Client: The target is an Ig-like domain-containing protein from salmonid fish, possibly just one domain of it: MAESRDHDEFKLTPQNKVETYVDHEVTLPCHLSPEISAVAMTIRWFKKTQCIYLYKRGQVTEVRGYKGRLSLITQELERGNVSLKLERFRMSDRGVYICQVIHGKQLREVAVGLNGK

The starting binder is a nanobody, numbered sequentially along its chain: QVQLQESGGGLVQAGGSLRLSCAVSGITFSNYSMYWYRQAPGKQRELVAIIFVIGIAGYADSAKGRFTISRDNTKNTVYLQMDNLKPEDTAVYYCNARYDEESYWGQGTQVTVSS

Predicted starting complex, target first:
């Protein structure tokens, strides 16, 4: 019954598809369960073979073609919300994204489908 | 010790198929994203395909529609099925395992596609 070792372990909440419209802002959801702080974690977002966003040690790296359109919600990291905001949606942004979170010996991933019109 | 060993390369005529395998030992295979790269003579090594820990695949444009990456976590093996091969696919193919900043490489297997 007691889960004495749960406070360091996490999962990512399963995700569904997200739909939006051209020029709208959309959030690609990715949440830790339980809601532990992700501030000290490594967070990578992928589209196809490309890492498009990297957060590590408080520093952010984003791909040049996306610069200015991608962001994490920094204050939400403390609550385990590592969702990616994508501004000014374009039809070329459609597809499957992978949220990858690494902490210690744990690596967790979820897929988020993004569609729009 | 971590070992990645590719196999399945060889000489094939254009239009043919090959299946590459990469057997992995010395790590917890299911925790690693697996990659296939290739390097043709005089060219930079290029990413061909990735299979994420959750089993979703991504492909470079040159591989899309012709190549299929897959993994079998019970056999600690990643595969690259290559169909409709072209002479420009001629390269040494490398298997790569990644976890955060950890990266391990195989020695590569030669694929040669004759016209």
């Amino acid at each position: 019954m007691a889960e004495s070792r749960d406070h360091d372990e996490f999962k990512l909440t399963p995700q569904n598809k997200v739909e939006t419209y051209v020029d709208h802002e959309v959030t690609l959801p990715c949440h830790l369960s339980p809601e532990i702080s992700a501030v000290a974690m490594t967070i990578r977002w992928f589209k196809k073979t490309q890492c498009i966003y990297l957060y590590k040690r408080g520093q952010v790296t984003e791909v040049r073609g996306y610069k200015g359109r991608l962001s994490l919600i920094t204050q939400e990291l403390e609550r385990g919300n590592v969702s990616l905001k994508l501004e000014r949606f374009r039809m070329s942004d459609r597809g499957v994204y992978i949220c990858q979170v690494i902490h210690g010996k744990q690596l967790r991933e979820v897929a988020v489908g993004l569609n729009g019109k | 010790q971590v070992q990645l060993q590719e196999s399945g390369g060889g000489l094939v005529q254009a239009g043919g198929s090959l299946r590459l395998s990469c057997a992995v030992s010395g790590i917890t295979f299911s925790n690693y994203s697996m990659y296939w790269y290739r390097q043709a003579p005089g060219k930079q090594r290029e990413l061909v395909a990735i299979i994420f820990v959750i089993g979703i695949a991504g492909y470079a444009d040159s591989a899309k529609g012709r190549f299929t990456i897959s993994r079998d976590n019970t056999k600690n093996t990643v595969y690259l099925q290559m169909d409709n091969l072209k002479p420009e696919d001629t390269a040494v193919y490398y298997c790569n395992a990644r976890y955060d900043e950890e990266s391990y490489w195989g020695q590569g297997t030669q694929v040669t596609v004759s016209s």

Where do they meet?

Consultant: Every structure and outcome here is a computed prediction, with no experimental check. The site lies mostly on the target's strands. It includes hydrophobic F46, V96, I98, I102, L107, V110 and A111, polar T42 and Q100, and charged R44, K56, R108 and E109. Loops contribute K48, T49, R57 and K105. The nanobody's CDR2 lies along the strand carrying E109, its CDR3 reaches toward I102, K56 and R57, and its framework L47 touches T49. Edits always refer to the binder, and each variant is made from, and compared with, the best design so far.

Client: What does I50->S in CDR2 do?

Consultant: The modelled interface deteriorates. Serine still touches the target's T49, as isoleucine does, and the binder's D100 gains a salt bridge to R44. Those contacts don't explain the decline, though a small polar side chain may fill the space less well.

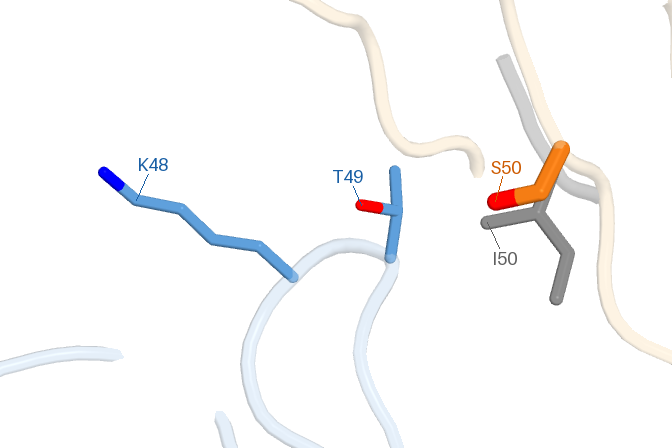
I50->S beside the target's K48 and T49, with the old side chain gray, the new one orange and target residues blue. The close-ups each come from a single predicted structure, whose polar contacts are dashed; some don't hold up in repeat predictions, and the text doesn't count them.

Client: And I54->L, also in CDR2?

Consultant: The interface deteriorates in the model. I54 makes a backbone hydrogen bond to the target's E109 and rests against E109, V110 and A111. Leucine keeps all but the A111 contact. The two residues are isomers, so shape appears to matter here.

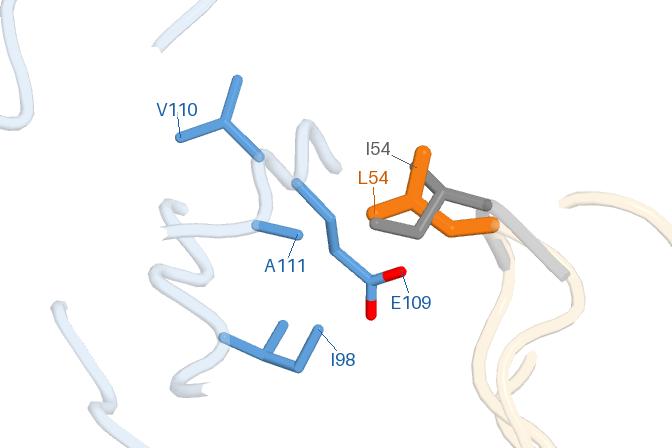
I54->L with the target's I98, E109, V110 and A111.

Client: How about I54->Y?

Consultant: That brings a large deterioration, and the binder can no longer be placed reliably. There are no new contacts to interpret, but the ring may be too bulky where isoleucine fits against the target's strand.

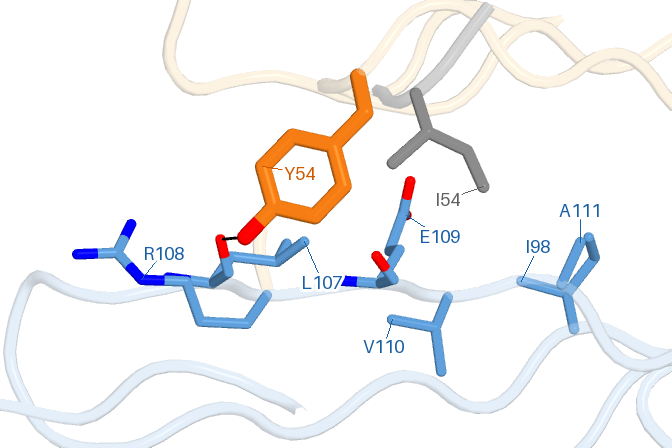
I54->Y with I98 and the target stretch from L107 to A111.

Client: What happens with I50->Y?

Consultant: The modelled interface deteriorates sharply, leaving the binding position uncertain. With serine also faring poorly, the space beside the target's T49 seems to suit a medium-sized hydrophobic side chain.

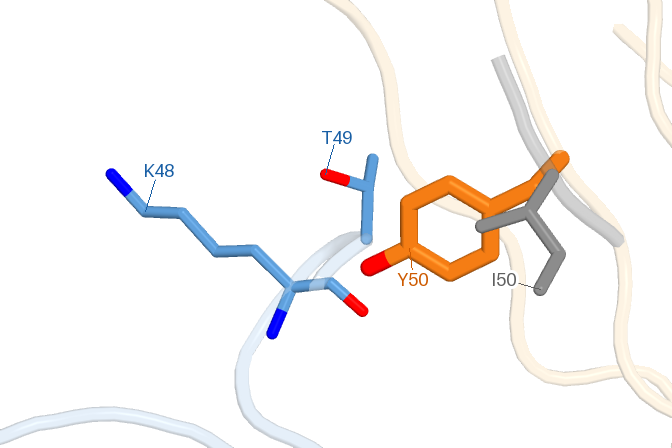
I50->Y near the target's K48 and T49.

Client: What about I54->N?

Consultant: A steep deterioration, with no dependable model of the complex. Asparagine is close to isoleucine in size, so bulk cannot be the only issue. Its polar amide is probably a poor partner for the target's V110 and A111.

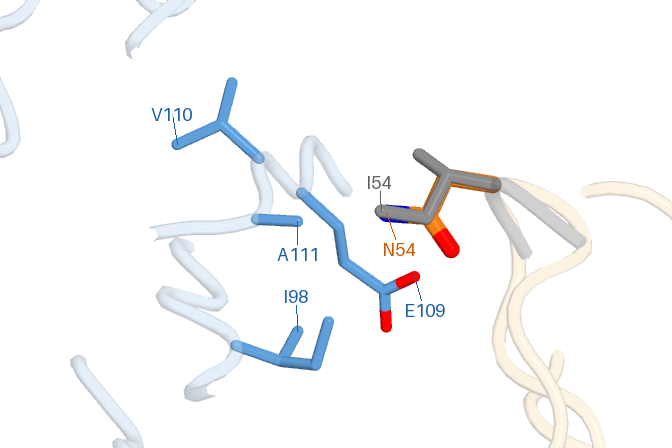
I54->N alongside the target's I98, E109, V110 and A111.

Client: And I54->S?

Consultant: The modelled interface deteriorates, though the binder still finds a position. Serine keeps the backbone bond to the target's E109 and adds another hydrogen bond to it, but loses isoleucine's packing. Elsewhere, the binder's I56 reaches A111 and its D100 pairs with R44. These gains apparently cannot replace the hydrophobic fit.

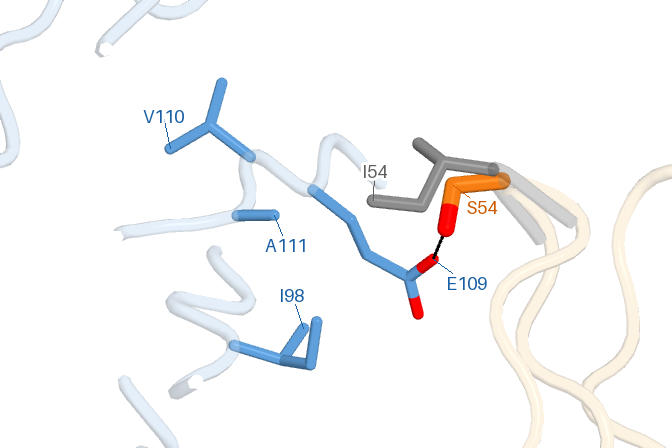
I54->S with the target's I98, E109, V110 and A111.

Client: What does the pair I50->V/I54->K give?

Consultant: The interface deteriorates badly, and the prediction settles on no clear arrangement. Valine shortens the side chain facing the target's T49, while lysine puts a charge where isoleucine meets V110 and A111. Either could be responsible, and the nearby acidic E109 does not rescue the variant.

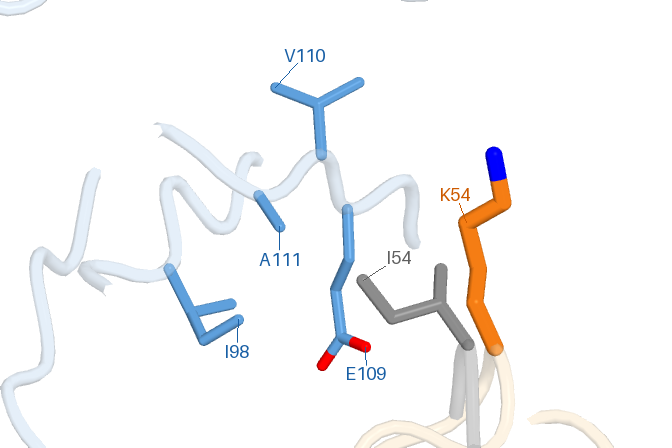
The I54->K edit of this pair, with the target's I98, E109, V110 and A111.

Client: In CDR3, what about Y99->E?

Consultant: The modelled interface deteriorates greatly, and the binder's placement becomes unreliable. Y99 lies against the target's I102, K105, Q106 and L107 and hydrogen-bonds to the backbone of G104, K105 and Q106. Glutamate removes the ring and adds a negative charge next to the binder's acidic D100 and E101. This variant cannot separate those effects.

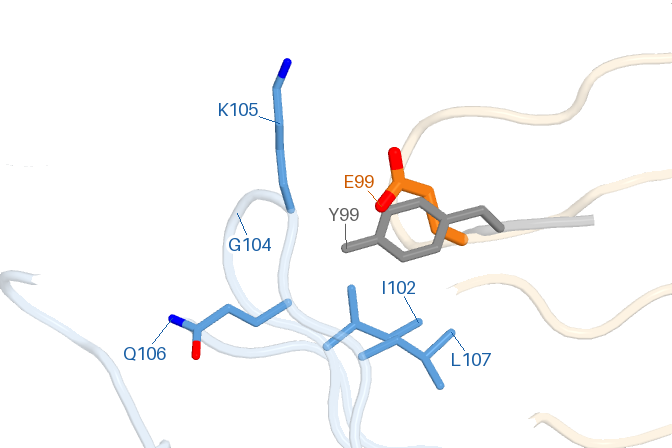
Y99->E with the target's I102, G104, K105, Q106 and L107.

Client: How does V53->Y in CDR2 fare?

Consultant: It causes a severe deterioration, with no trustworthy docking. V53 nestles against the target's L107 and E109 and makes a backbone hydrogen bond to E109. A large ring may keep the backbones from approaching so closely.

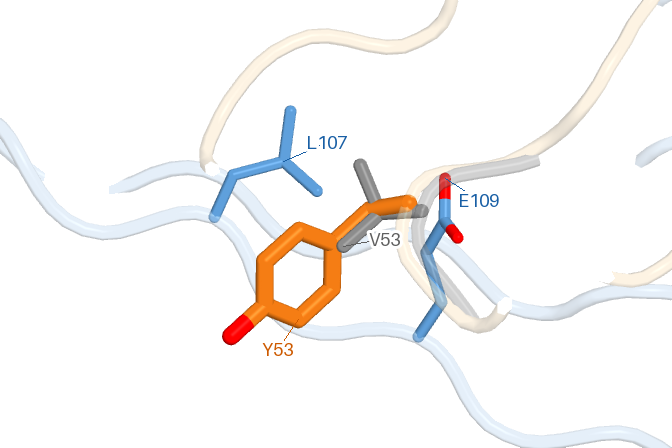
V53->Y beside the target's L107 and E109.

Client: And D100->Q in CDR3?

Consultant: The modelled interface deteriorates sharply, and where the binder sits is uncertain. D100 forms a salt bridge with the target's K56 and touches I102. Glutamine is neutral and longer, so lost charge pairing is a likely cause, although reach may matter too.

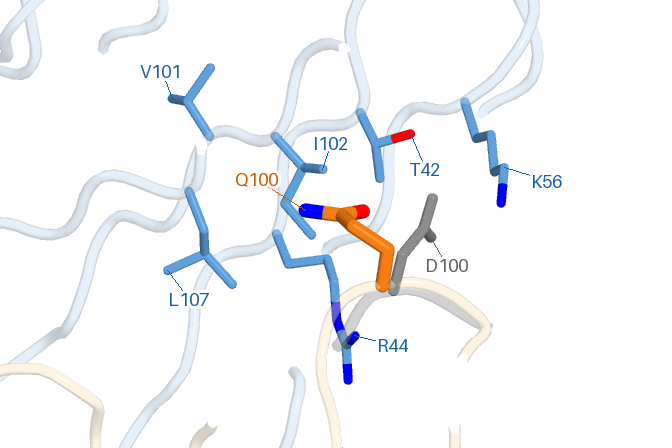
D100->Q laid onto the earlier design's pose, with target residues including T42, R44, K56 and I102.

Client: What about its neighbour, E101->D?

Consultant: The modelled interface improves. Glutamate lies against the target's K56 and forms salt bridges with K56 and R57, whereas aspartate pairs with R44 and K56. The binder's D100 also gains contact with T42 and a salt bridge to R44. The shorter side chain keeps the charge and seems to seat this acidic pair better in the basic patch. This variant becomes the best design so far.

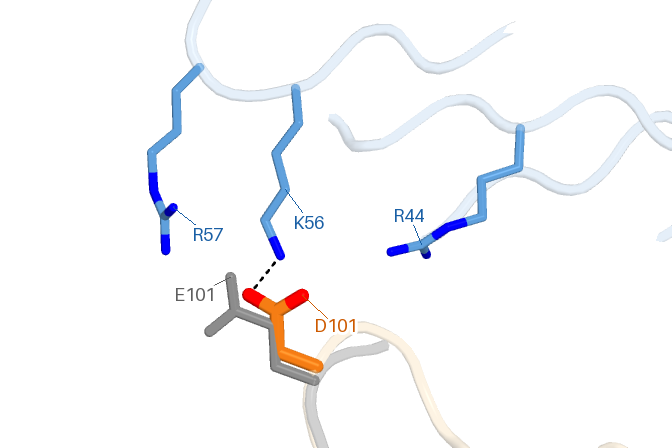
E101->D with the target's R44, K56 and R57.

Client: What does I54->V/G58->Y, both in CDR2, do on that background?

Consultant: The interface deteriorates in the model, so only E101->D carries forward. Valine keeps its backbone bond and contact with the target's E109 but loses V110 and A111. Where glycine only grazes K48 and T49, tyrosine rests against them and hydrogen-bonds to the backbone of V96.

The binder's N31 gains a bond to the K105 backbone, its K64 is no longer near the like-charged K48, and its D100 loses T42. Lost packing at position 54 would fit the earlier variants, but neither edit is isolated.

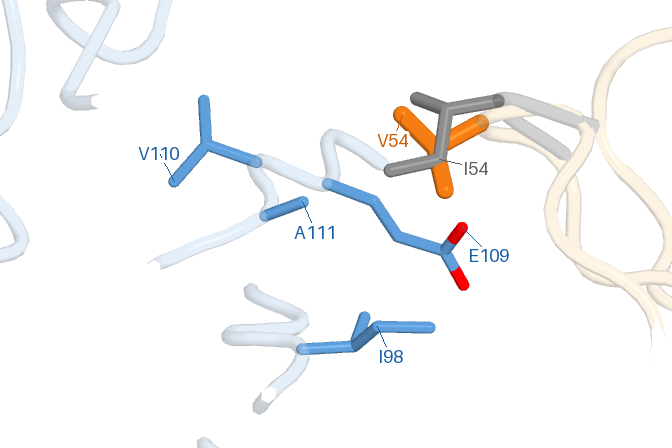
The I54->V edit of this pair, with the target's I98, E109, V110 and A111.

Client: What about R98->F in CDR3?

Consultant: A large deterioration follows, with no convincing placement of the binder. R98 has no persistent contact with the target, so the contacts don't explain this. It may help shape CDR3.

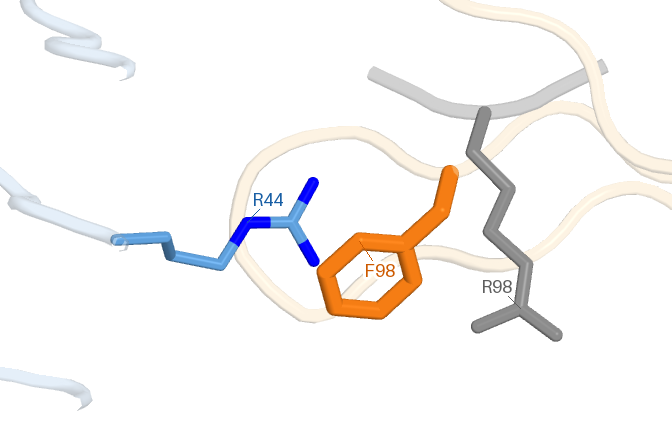
R98->F with the target's R44.

Client: And S33->Y/Y99->Q, in CDR1 and CDR3?

Consultant: The modelled interface improves. S33 gives up a hydrogen bond to the target's E109, and the new tyrosine lies against F46, Q100 and L107. Glutamine at 99 sheds the old ring's packing but retains a hydrogen bond to the K105 backbone.

The binder's N31 also bonds to that backbone, its I50 reaches F46, and its D100 hydrogen-bonds to T42, while D100 and D101 lose their salt bridges to R44. The new ring may compensate for the old one, though neither edit can be credited alone. Evidently position 99 need not be aromatic in this setting. Both edits join E101->D in the best design so far.

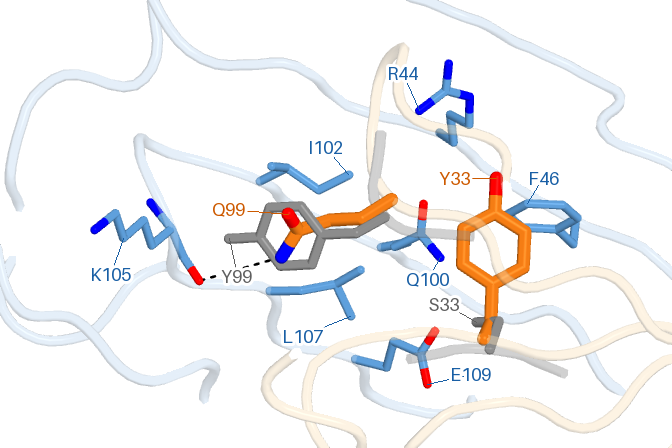
S33->Y/Y99->Q with the target's R44, F46, Q100, I102, K105, L107 and E109.

Client: How does I50->F do from there?

Consultant: The modelled interface deteriorates markedly. Isoleucine now touches the target's F46 and T49, but phenylalanine keeps only T49. The binder's Y33 also loses F46, and its L47 loses T49. Its N31 gains hydrogen bonds to R108 and the L107 backbone, its I54 reaches I98, and its K64 leaves K48's vicinity. The ring seems to shift the binder at the expense of packing around F46.

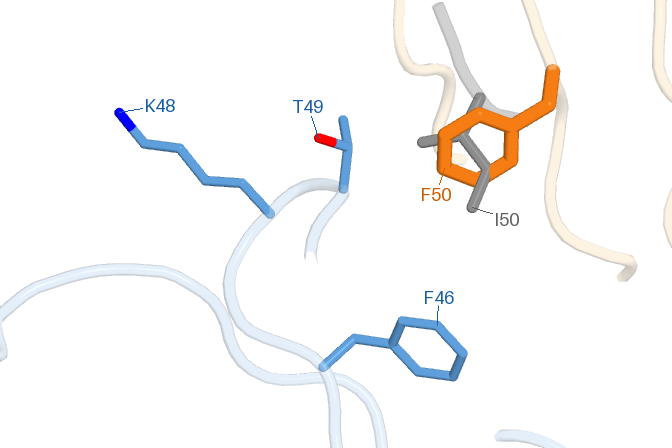
I50->F near the target's F46, K48 and T49.

Client: What about G58->F?

Consultant: The modelled interface is essentially unchanged, and glycine stays. Phenylalanine turns a glancing contact into packing against the target's K48, T49 and V96, and the binder's D100 regains its salt bridge to R44. However, I50 loses F46, so the changes may cancel. Tolerance of a ring here hints that valine was the trouble in I54->V/G58->Y, though the ring and background differ.

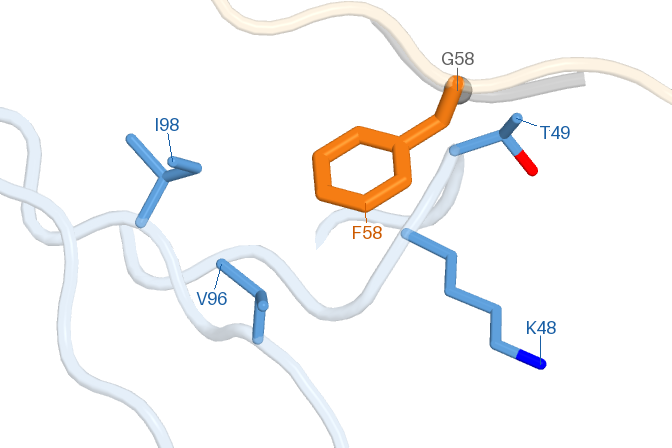
G58->F with the target's K48, T49, V96 and I98.

Client: And I56->F in CDR2?

Consultant: The interface holds about level in the model, so the edit is not kept. Phenylalanine retains isoleucine's contact with the target's I98 and extends to V96. There appears to be room for a larger hydrophobic group, but little reward.

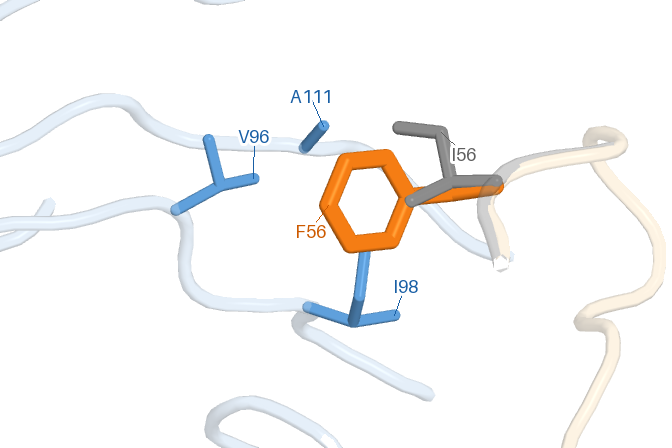
I56->F beside the target's V96, I98 and A111.

Client: What does I50->M/F52->W in CDR2 give?

Consultant: The modelled interface deteriorates heavily, and the binder has no well-defined position. I50 and F52 both touch the target's F46, with I50 also meeting T49 and F52 meeting I98 and E109. Flexible methionine or bulkier tryptophan could upset that cluster, and their effects cannot be separated.

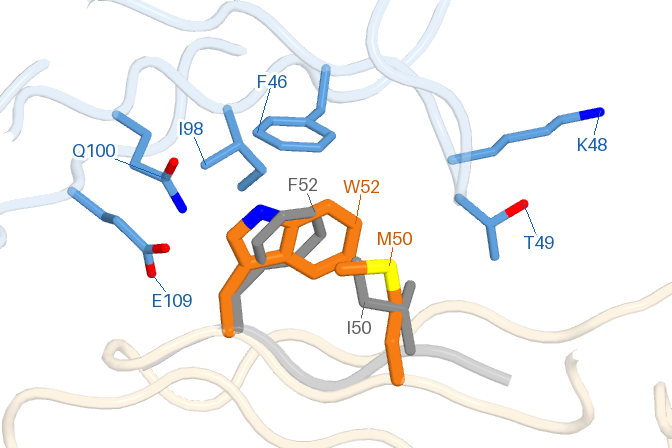
I50->M/F52->W with the target's F46, K48, T49, I98, Q100 and E109.

Client: Which design comes out best overall?

Consultant: The one carrying S33->Y/Y99->Q/E101->D. Its modelled interface is confidently predicted and greatly improved over the start. Its sequence is: QVQLQESGGGLVQAGGSLRLSCAVSGITFSNYYMYWYRQAPGKQRELVAIIFVIGIAGYADSAKGRFTISRDNTKNTVYLQMDNLKPEDTAVYYCNARQDDESYWGQGTQVTVSS

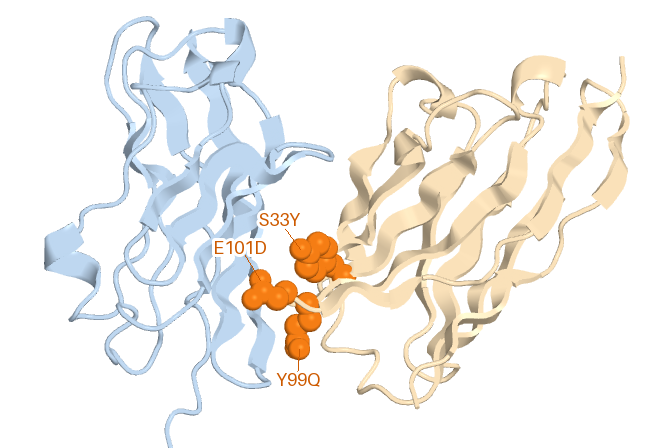
The whole final complex, with the target pale blue, the binder pale orange and side chains that differ from the start as orange spheres.

Client: So what does this target want from a binder?

Consultant: The predictions favor a snug hydrophobic CDR2, with I50 against the target's F46 and T49, and F52 against F46, I98 and E109. Compact, beta-branched V53 and I54 lie along the target's strand, their backbones hydrogen-bonded to E109. Tyrosine at 33, covering F46, Q100 and L107, is favored together with glutamine at 99, which joins N31 in bonding to the K105 backbone.

The basic patch favors short acidic side chains. In the final model, the binder's D100 pairs with K56 and hydrogen-bonds to T42 and R44, while D101 pairs with K56 and R57.

The predictions argue against rings at binder positions 50, 53 and 54, serine at 50, and polar or even similar hydrophobic replacements for I54. They also disfavor glutamate at 99, glutamine at 100 and phenylalanine in place of R98. Positions 56 and 58 accept phenylalanine without a clear gain, so extra contacts alone are not enough to improve the modelled interface.